Researcher: The target is a polymer-forming cytoskeletal protein from an Alphaproteobacteria bacterium: MGAPERQKDTRRMLTVGADILLKGEIATCDRLVIEGKVDATLNDVVTVEIAESGSFKGNATIENAEISGLFEGDLVVRGRLVINATGKVRGKITYGEIEIARGGELTGEIKIISAAGTGYQTRGNREKSREEKEKVAA

The starting minibinder is: GIYRVRLYRENGEIIMNFEAEIKSPKSALIIDYELDSDRILEVEFPNGELKVEEIDKEEGFLFLEITKIN

Co-folded model of the target and the binder:
Amino acid sequence: MGAPERQKDTRRMLTVGADILLKGEIATCDRLVIEGKVDATLNDVVTVEIAESGSFKGNATIENAEISGLFEGDLVVRGRLVINATGKVRGKITYGEIEIARGGELTGEIKIISAAGTGYQTRGNREKSREEKEKVAA
Amino acid sequence: GIYRVRLYRENGEIIMNFEAEIKSPKSALIIDYELDSDRILEVEFPNGELKVEEIDKEEGFLFLEITKIN
Repeated sequence: MGAPERQKDTRRMLTVGADILLKGEIATCDRLVIEGKVDATLNDVVTVEIAESGSFKGNATIENAEISGLFEGDLVVRGRLVINATGKVRGKITYGEIEIARGGELTGEIKIISAAGTGYQTRGNREKSREEKEKVAA
Repeated sequence: GIYRVRLYRENGEIIMNFEAEIKSPKSALIIDYELDSDRILEVEFPNGELKVEEIDKEEGFLFLEITKIN
């Protein structure tokens, strides 16, 4: 293997299949794939993918998220939040960057992580969040 | 069935602590934690059988507890 940083990379992956209901806590995880139903608290998970069949309810602090199913609750995505065409995100949402595909839904209280920026807070709806984030976060 | 899964480090740090209801033998709950060794943990329930693989000791001990509640 040629890349030293890949050799030291620790991979911690959890996949929750479609007919599984998981309830509890996940604190240390590099990649979480949700095809079933998860009612949990996620602490410092790096990447979460919620498949079209999947749903999550609870509190989540994540670096990157890609959502094709349902998320309901408190979501903090320090990096990039991607809501695909079938994705529905509801609740209290904080993100660094956001992309919403045509058909994706984002509803509730929405904030941009902008501690050192211009200081503007954006209350988004399904289509305005990206545009307002780009204007404020620059 | 319903399974309780707890994975934690020797110093008490919780990695995961949850209950999973697995309704179908074809469903997969996959825990694949790779440390400095190859694979250390894979939990599957094909036909209701639990499968767990070795946890790497070089990074300290990981303690895995899986209990069938139901």

Modeller: All structures and binding effects here are computed, not measured.

Researcher: The first round gives the binder aspartate in place of Phe18, which rests against target Leu22 and Gly24 from strand 2, and serine in place of Leu35, a loop residue without steady contact. Does the target get a stronger partner?

Modeller: No, a weaker one is predicted, with no reliable placement. Putting a charge against a hydrophobic patch may be responsible.

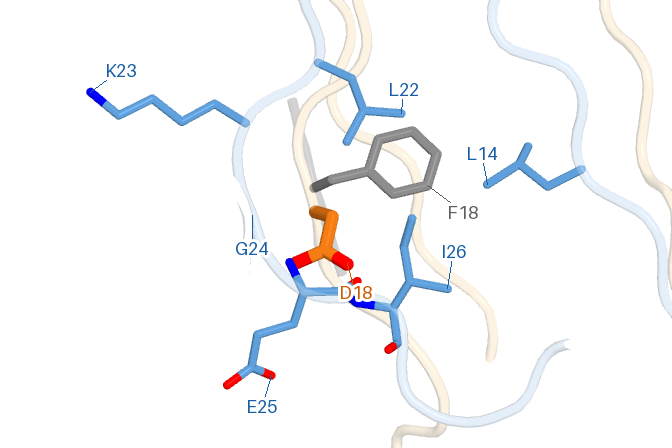
Aspartate (orange) in place of binder Phe18 (gray), overlaid on the baseline pose, with target residues including Leu22 and Gly24 in blue. Here and below, any dashes link polar atoms that lie close in one sampled model; the text counts only contacts that most of the models share.

Researcher: Say what alanine in place of Ile14 and arginine in place of Glu19 do. The loop isoleucine grazes target Ala27; the glutamate pairs backbones with target Lys23.

Modeller: They loosen the predicted interaction and leave the docking uncertain. Arginine might repel that lysine.

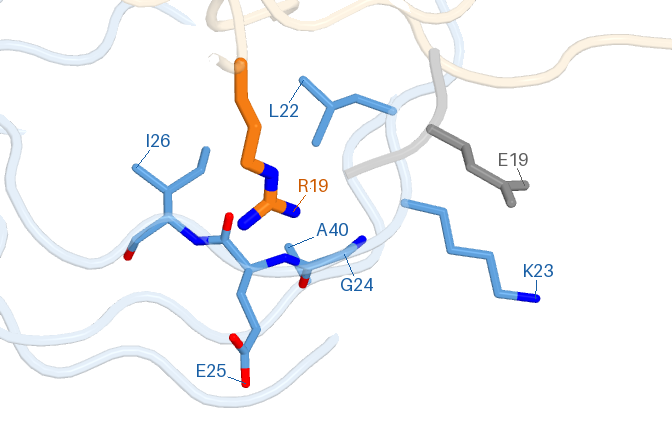
Arginine in place of binder Glu19, overlaid on the baseline pose near target Lys23 and Glu25.

Researcher: Would you keep threonine in place of Ile22, which touches target Ile20, with glycine in place of Asp32, which pairs with target Met13 from strand 3?

Modeller: Either way; modelled binding doesn't shift, so the baseline stays. Threonine makes little contact, but glycine retains the backbone hydrogen bond, which needs no side chain.

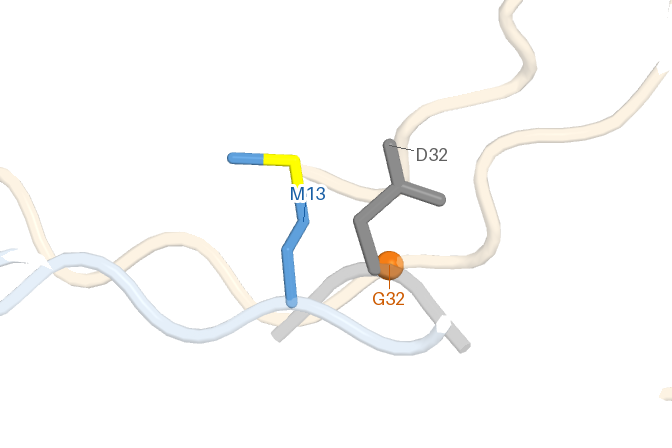
Glycine in place of binder Asp32, beside target Met13.

Researcher: Does binding improve with serine in place of loop residue Ala28 and glutamate in place of Asp32? The originals pair backbones with target Gly17 and Met13.

Modeller: No, predicted binding is on a par. Both hydrogen bonds survive, which may explain the tolerance.

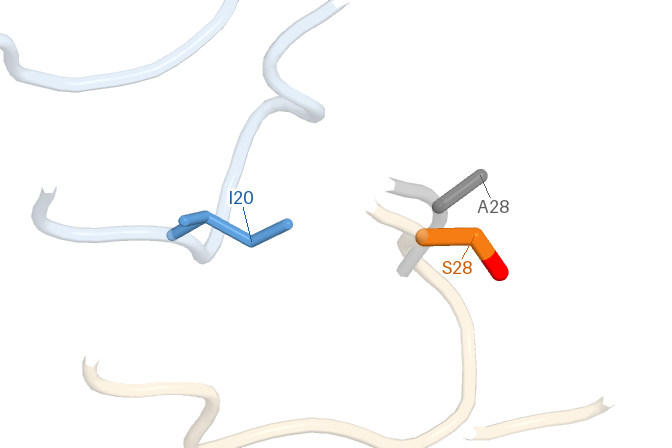
Serine in place of binder Ala28, beside target Ile20.

Researcher: Next come histidine in place of Phe18, over target Leu22, and proline in place of Ile30, which pairs with and leans on target Thr15. A stronger partner?

Modeller: No, a weaker one is expected, without a dependable pose. Proline lacks the amide hydrogen used in strand pairing, and histidine is more polar than phenylalanine; either could hurt.

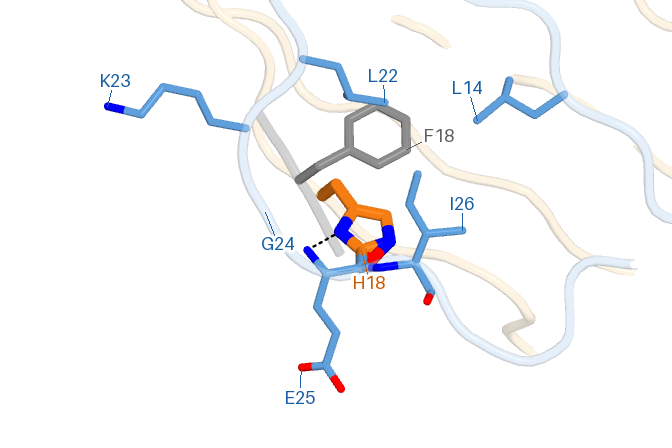
Histidine in place of binder Phe18, near target Leu14, Leu22 and Gly24.

Researcher: What do phenylalanine in place of Tyr33 and lysine in place of the unengaged Leu35 do? From strand 3, the tyrosine touches target Arg12 and Met13 and hydrogen-bonds to target Thr28's backbone.

Modeller: They loosen the computed interaction, and no clear pose emerges. The missing hydroxyl or a positive charge near the target's arginines could contribute.

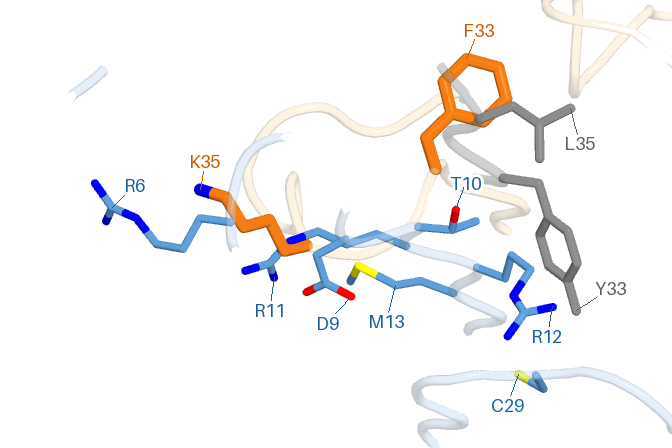
Phenylalanine and lysine in place of binder Tyr33 and Leu35, overlaid on the baseline pose near target Arg11 and Arg12.

Researcher: Would you keep alanine in place of Phe18 and proline in place of Glu19, where strand 2 meets target Leu22 through Gly24?

Modeller: Drop them; predicted binding suffers and the placement is unreliable. Alanine probably sacrifices packing, while proline may disrupt the strand.

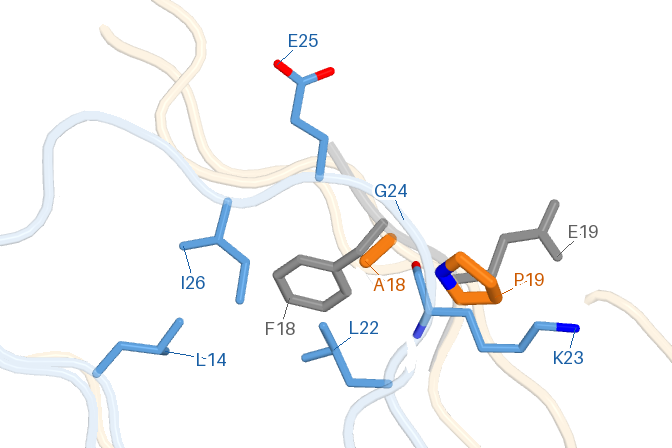
Alanine and proline in place of binder Phe18 and Glu19, near target Leu22 and Lys23.

Researcher: Does binding improve with tyrosine in place of Glu19 and leucine in place of Glu21, the backbone partners of target Lys23 and Leu21?

Modeller: No, computed binding declines, with no trustworthy pose. Removing negative charge near target Lys23 is one possible cause.

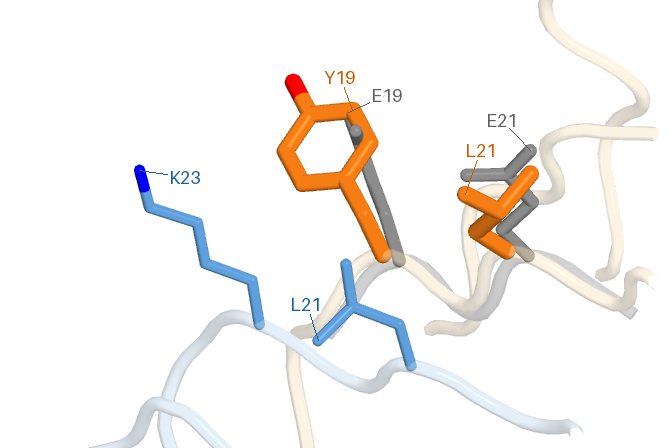
Tyrosine and leucine in place of binder Glu19 and Glu21, near target Lys23 and Leu21.

Researcher: Take aspartate in place of Glu21, paired with target Leu21, and leucine in place of Ile31, which meets target Leu14 from strand 3. A stronger partner?

Modeller: Yes, a far stronger one is predicted, and it becomes the baseline. Both contacts persist, while binder Ser27 reaches target Gly17 and binder Leu29 reaches target Leu14. The fit may be snugger, though neither change can be credited alone.

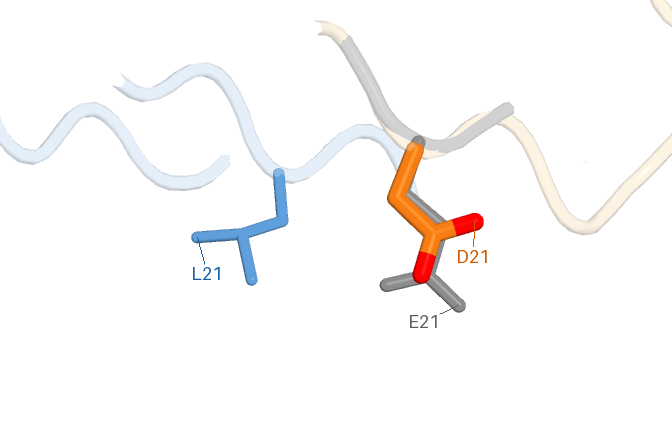
Aspartate in place of binder Glu21, beside target Leu21.

Researcher: Say what leucine in place of Lys23 and glutamate in place of Asp32 do. The loop lysine grazes target Asp19; the aspartate pairs with target Met13.

Modeller: They greatly loosen the modelled interaction. Leucine gains contacts with target Asp19 and Leu21 and glutamate keeps the pairing, but binder Tyr33 loses target Met13 and Thr28. Those losses and this glutamate were each tolerated earlier, so the cause is unclear.

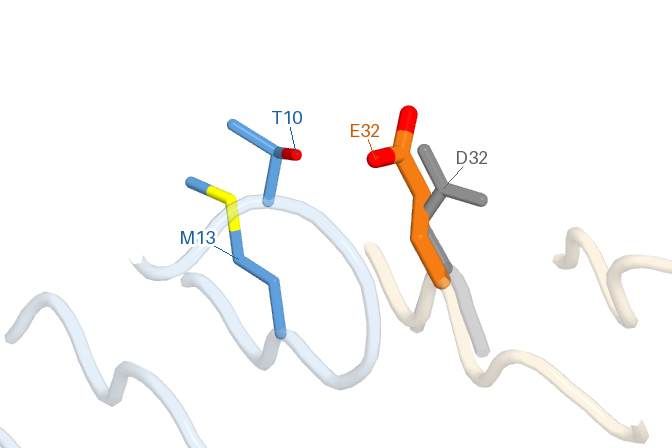
Glutamate in place of binder Asp32, near target Thr10 and Met13.

Researcher: Would you keep leucines in place of Ala28 and Ile30, the backbone partners of target Gly17 and Thr15?

Modeller: Drop them; predicted binding suffers badly. The bond to target Thr15 holds, but the one to Gly17 goes and the binder shifts. Leucine may fit the loop poorly.

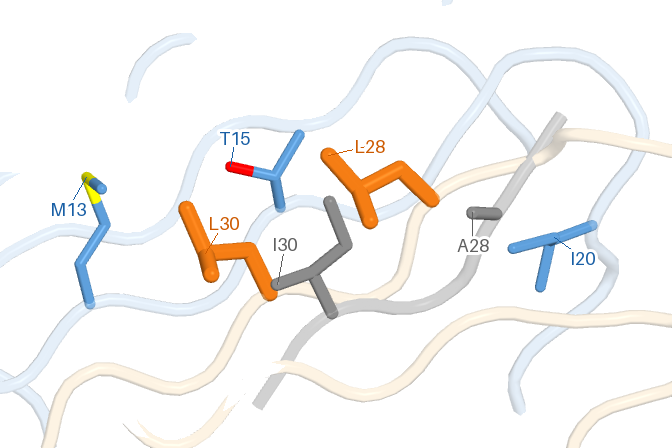
Leucines in place of binder Ala28 and Ile30, near target Thr15 and Ile20.

Researcher: Does binding improve with leucine in place of Lys23, which grazes target Asp19, and valine in place of Arg39, on strand 4 without steady contact?

Modeller: Yes, predicted binding improves, making this the baseline. Leucine pairs backbones with target Asp19 and lies against it and target Leu21, while binder Met16 gains target Leu14, Ile26 and Cys29. That hydrophobic packing plausibly helps, but it also appeared in round ten, so the accompanying change seems to matter.

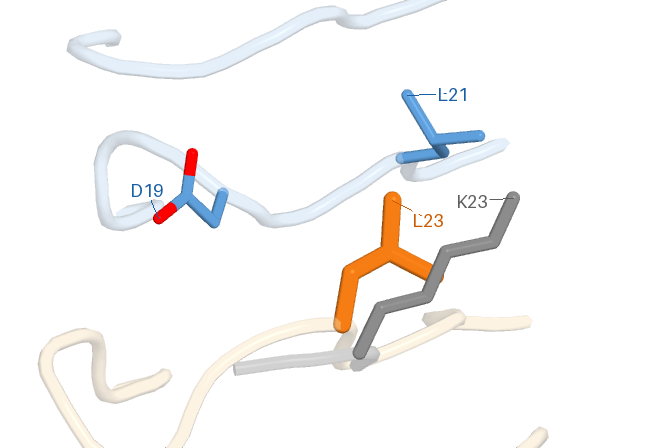
Leucine in place of binder Lys23, near target Asp19 and Leu21.

Researcher: Now take isoleucine in place of Leu31, against target Leu14, and phenylalanine in place of Tyr33, which contacts target Arg12 and Thr28. A stronger partner?

Modeller: No, an equivalent one is predicted, so the baseline stands. Isoleucine only brushes the target. Phenylalanine loses the hydrogen bond but adds target Met13 and Cys29, perhaps compensating.

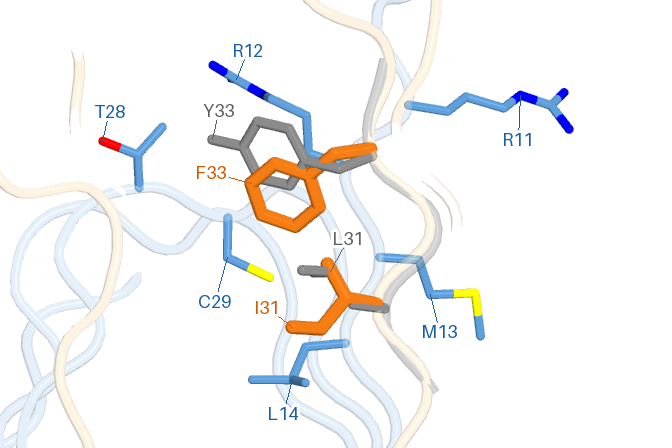
Isoleucine and phenylalanine in place of binder Leu31 and Tyr33, near target Arg12, Leu14 and Cys29.

Researcher: What do leucine in place of Phe18 and lysine in place of Leu31 do? Both originals touch target Leu14, and the ring also meets target Leu22.

Modeller: They sharply loosen the predicted interaction, leaving no credible pose. Losing the ring and adding a charge probably spoil this hydrophobic cluster.

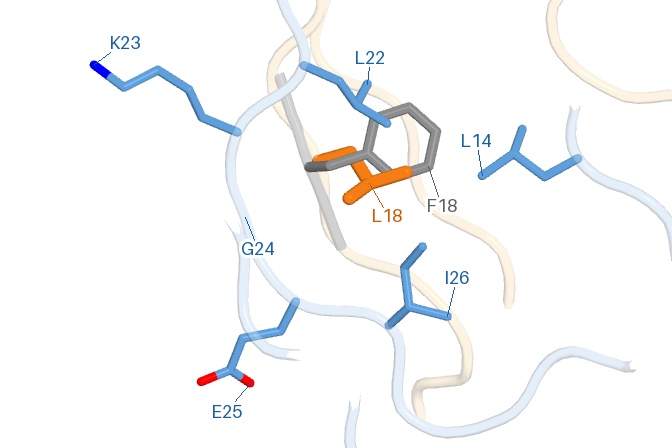
Leucine in place of binder Phe18, near target Leu14 and Leu22.

Researcher: Would you keep threonine in place of Ile22, against target Ile20, with methionine in place of Ser24, a loop residue hydrogen-bonded to target Asp19?

Modeller: Drop them; computed binding suffers. Both still touch their partners, but methionine cannot supply serine's hydrogen bond, and some neighbouring packing goes. Threonine was tolerated in another pairing, which tentatively points to methionine.

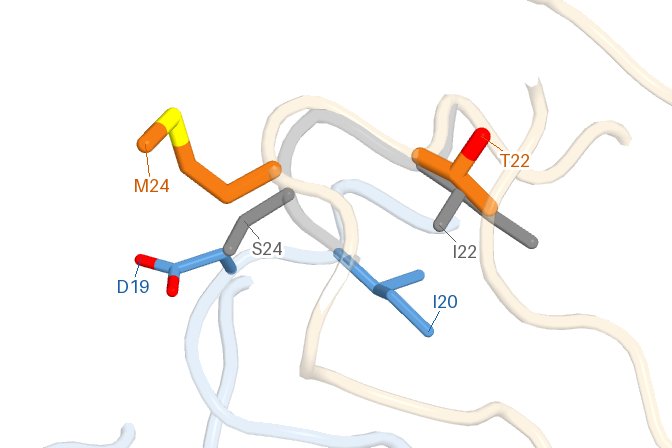
Threonine and methionine in place of binder Ile22 and Ser24, near target Asp19 and Ile20.

Researcher: Does binding improve with leucine in place of Met16, which reaches target Leu14, Ile26 and Cys29 from strand 2, and lysine in place of Asp21, paired with target Leu21?

Modeller: No, modelled binding is on a par. Leucine retains only target Ile26, while lysine keeps the pairing and leans on target Leu21. Extra packing by binder Tyr33 may help offset the losses.

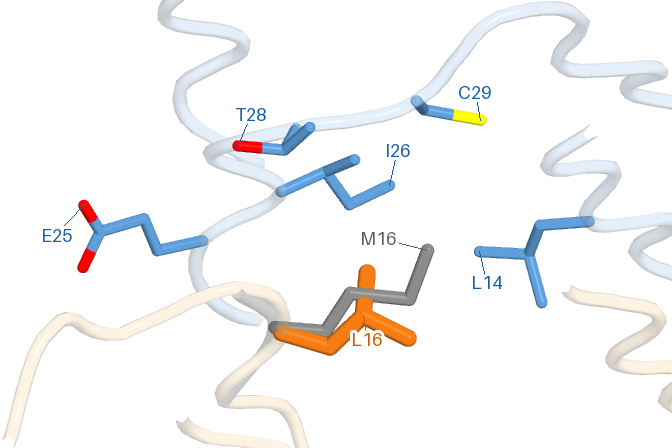
Leucine in place of binder Met16, near target Leu14, Ile26 and Cys29.

Researcher: Consider arginine in place of Ala28, paired with target Gly17, and methionine in place of Tyr33, contacting target Arg12 and Thr28. A stronger partner?

Modeller: No, a weaker one is expected. Arginine keeps the pairing and methionine still touches target Arg12, but the hydrogen bond to target Thr28 goes, as does binder Ser24's to target Asp19. A crowded loop or the missing ring could explain it.

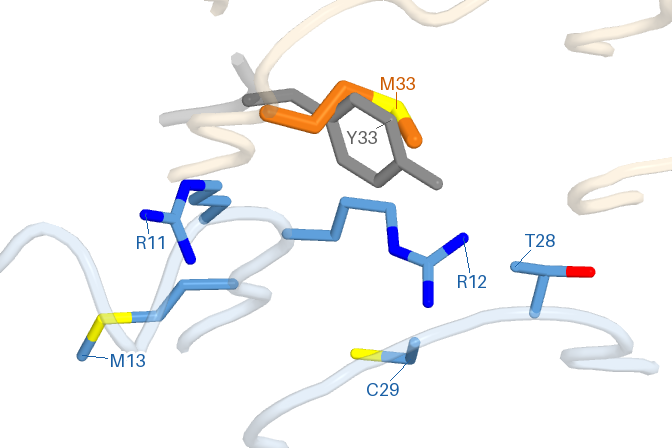
Methionine in place of binder Tyr33, near target Arg12 and Thr28.

Researcher: Say what serine in place of Phe18 and phenylalanine in place of Ala20 do. The existing ring covers target Leu14 and Leu22; the alanine skims target Ile20 through Leu22.

Modeller: They greatly loosen the computed interaction. The new ring meets target Ile20 and Leu22, but serine keeps only target Leu22, and binder Ile15 and Met16 lose contacts. A ring farther along the strand apparently cannot substitute.

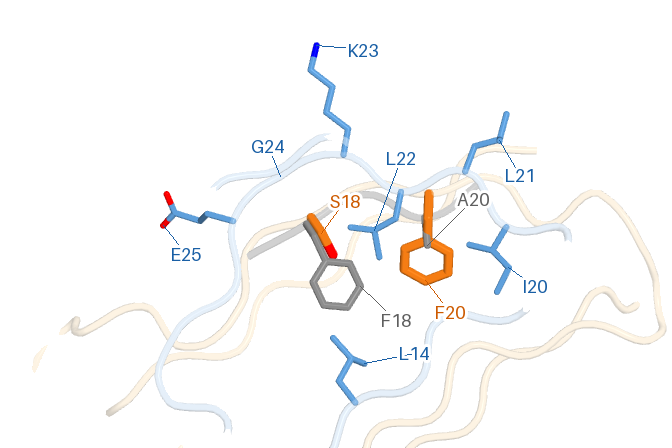
Serine and phenylalanine in place of binder Phe18 and Ala20, near target Leu14, Ile20 and Leu22.

Researcher: Would you keep glutamate in place of Asp21, paired with target Leu21, and isoleucine in place of Leu29, which touches target Leu14 and Val16 from strand 3?

Modeller: Either way; predicted binding doesn't shift, and the baseline stays. The pairing holds and isoleucine turns to target Ile20, seemingly trading one hydrophobic surface for another.

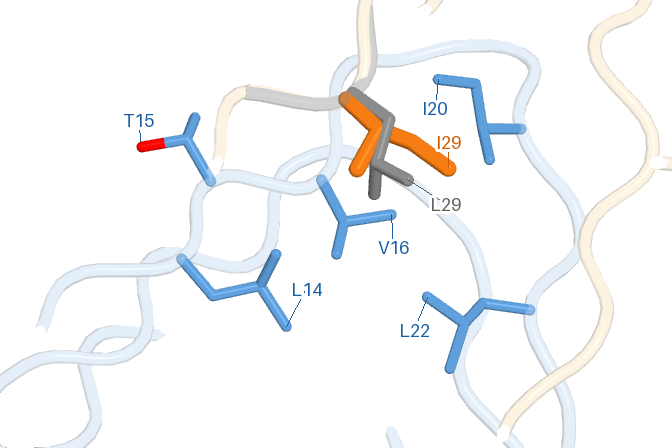
Isoleucine in place of binder Leu29, near target Leu14, Val16 and Ile20.

Researcher: Which design comes out best?

Modeller: The one with aspartate in place of Glu21, leucines in place of Lys23 and Ile31, and valine in place of Arg39. It is predicted to bind far better than the start: GIYRVRLYRENGEIIMNFEADILSPKSALILDYELDSDVILEVEFPNGELKVEEIDKEEGFLFLEITKIN

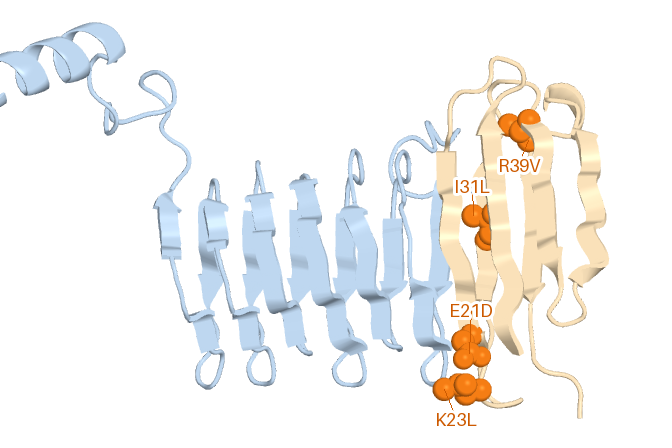
The final complex, with the target pale blue, the binder pale orange and the changed side chains as orange spheres.

Researcher: What does this target want from a binder?

Modeller: The predictions favor backbone pairing along two binder strands, one following target Asp19 to Thr28 and the other target Arg11 to Gly17. Hydrophobic binder residues at 16, 18, 22, 29 and 31 cover target Leu14, Val16, Ile20, Leu22 and Ile26. Every variant replacing binder Phe18 or Glu19 fares worse, though always alongside a second change.

In the binder's loop, they favor a hydrogen-bonding serine at 24, a small residue at 28 and, depending on context, leucine at 23. Position 33 seems to suit an aromatic ring, and binder Glu34 forms a salt bridge with target Arg11. Position 21 accepts either charge.

They disfavor proline in the paired strands, polar residues at binder 18 or 31, and bulk at 28. Combinations matter too: binder Asp21 and Leu31 together bring a large predicted gain, yet each can be reverted alongside another change with little effect.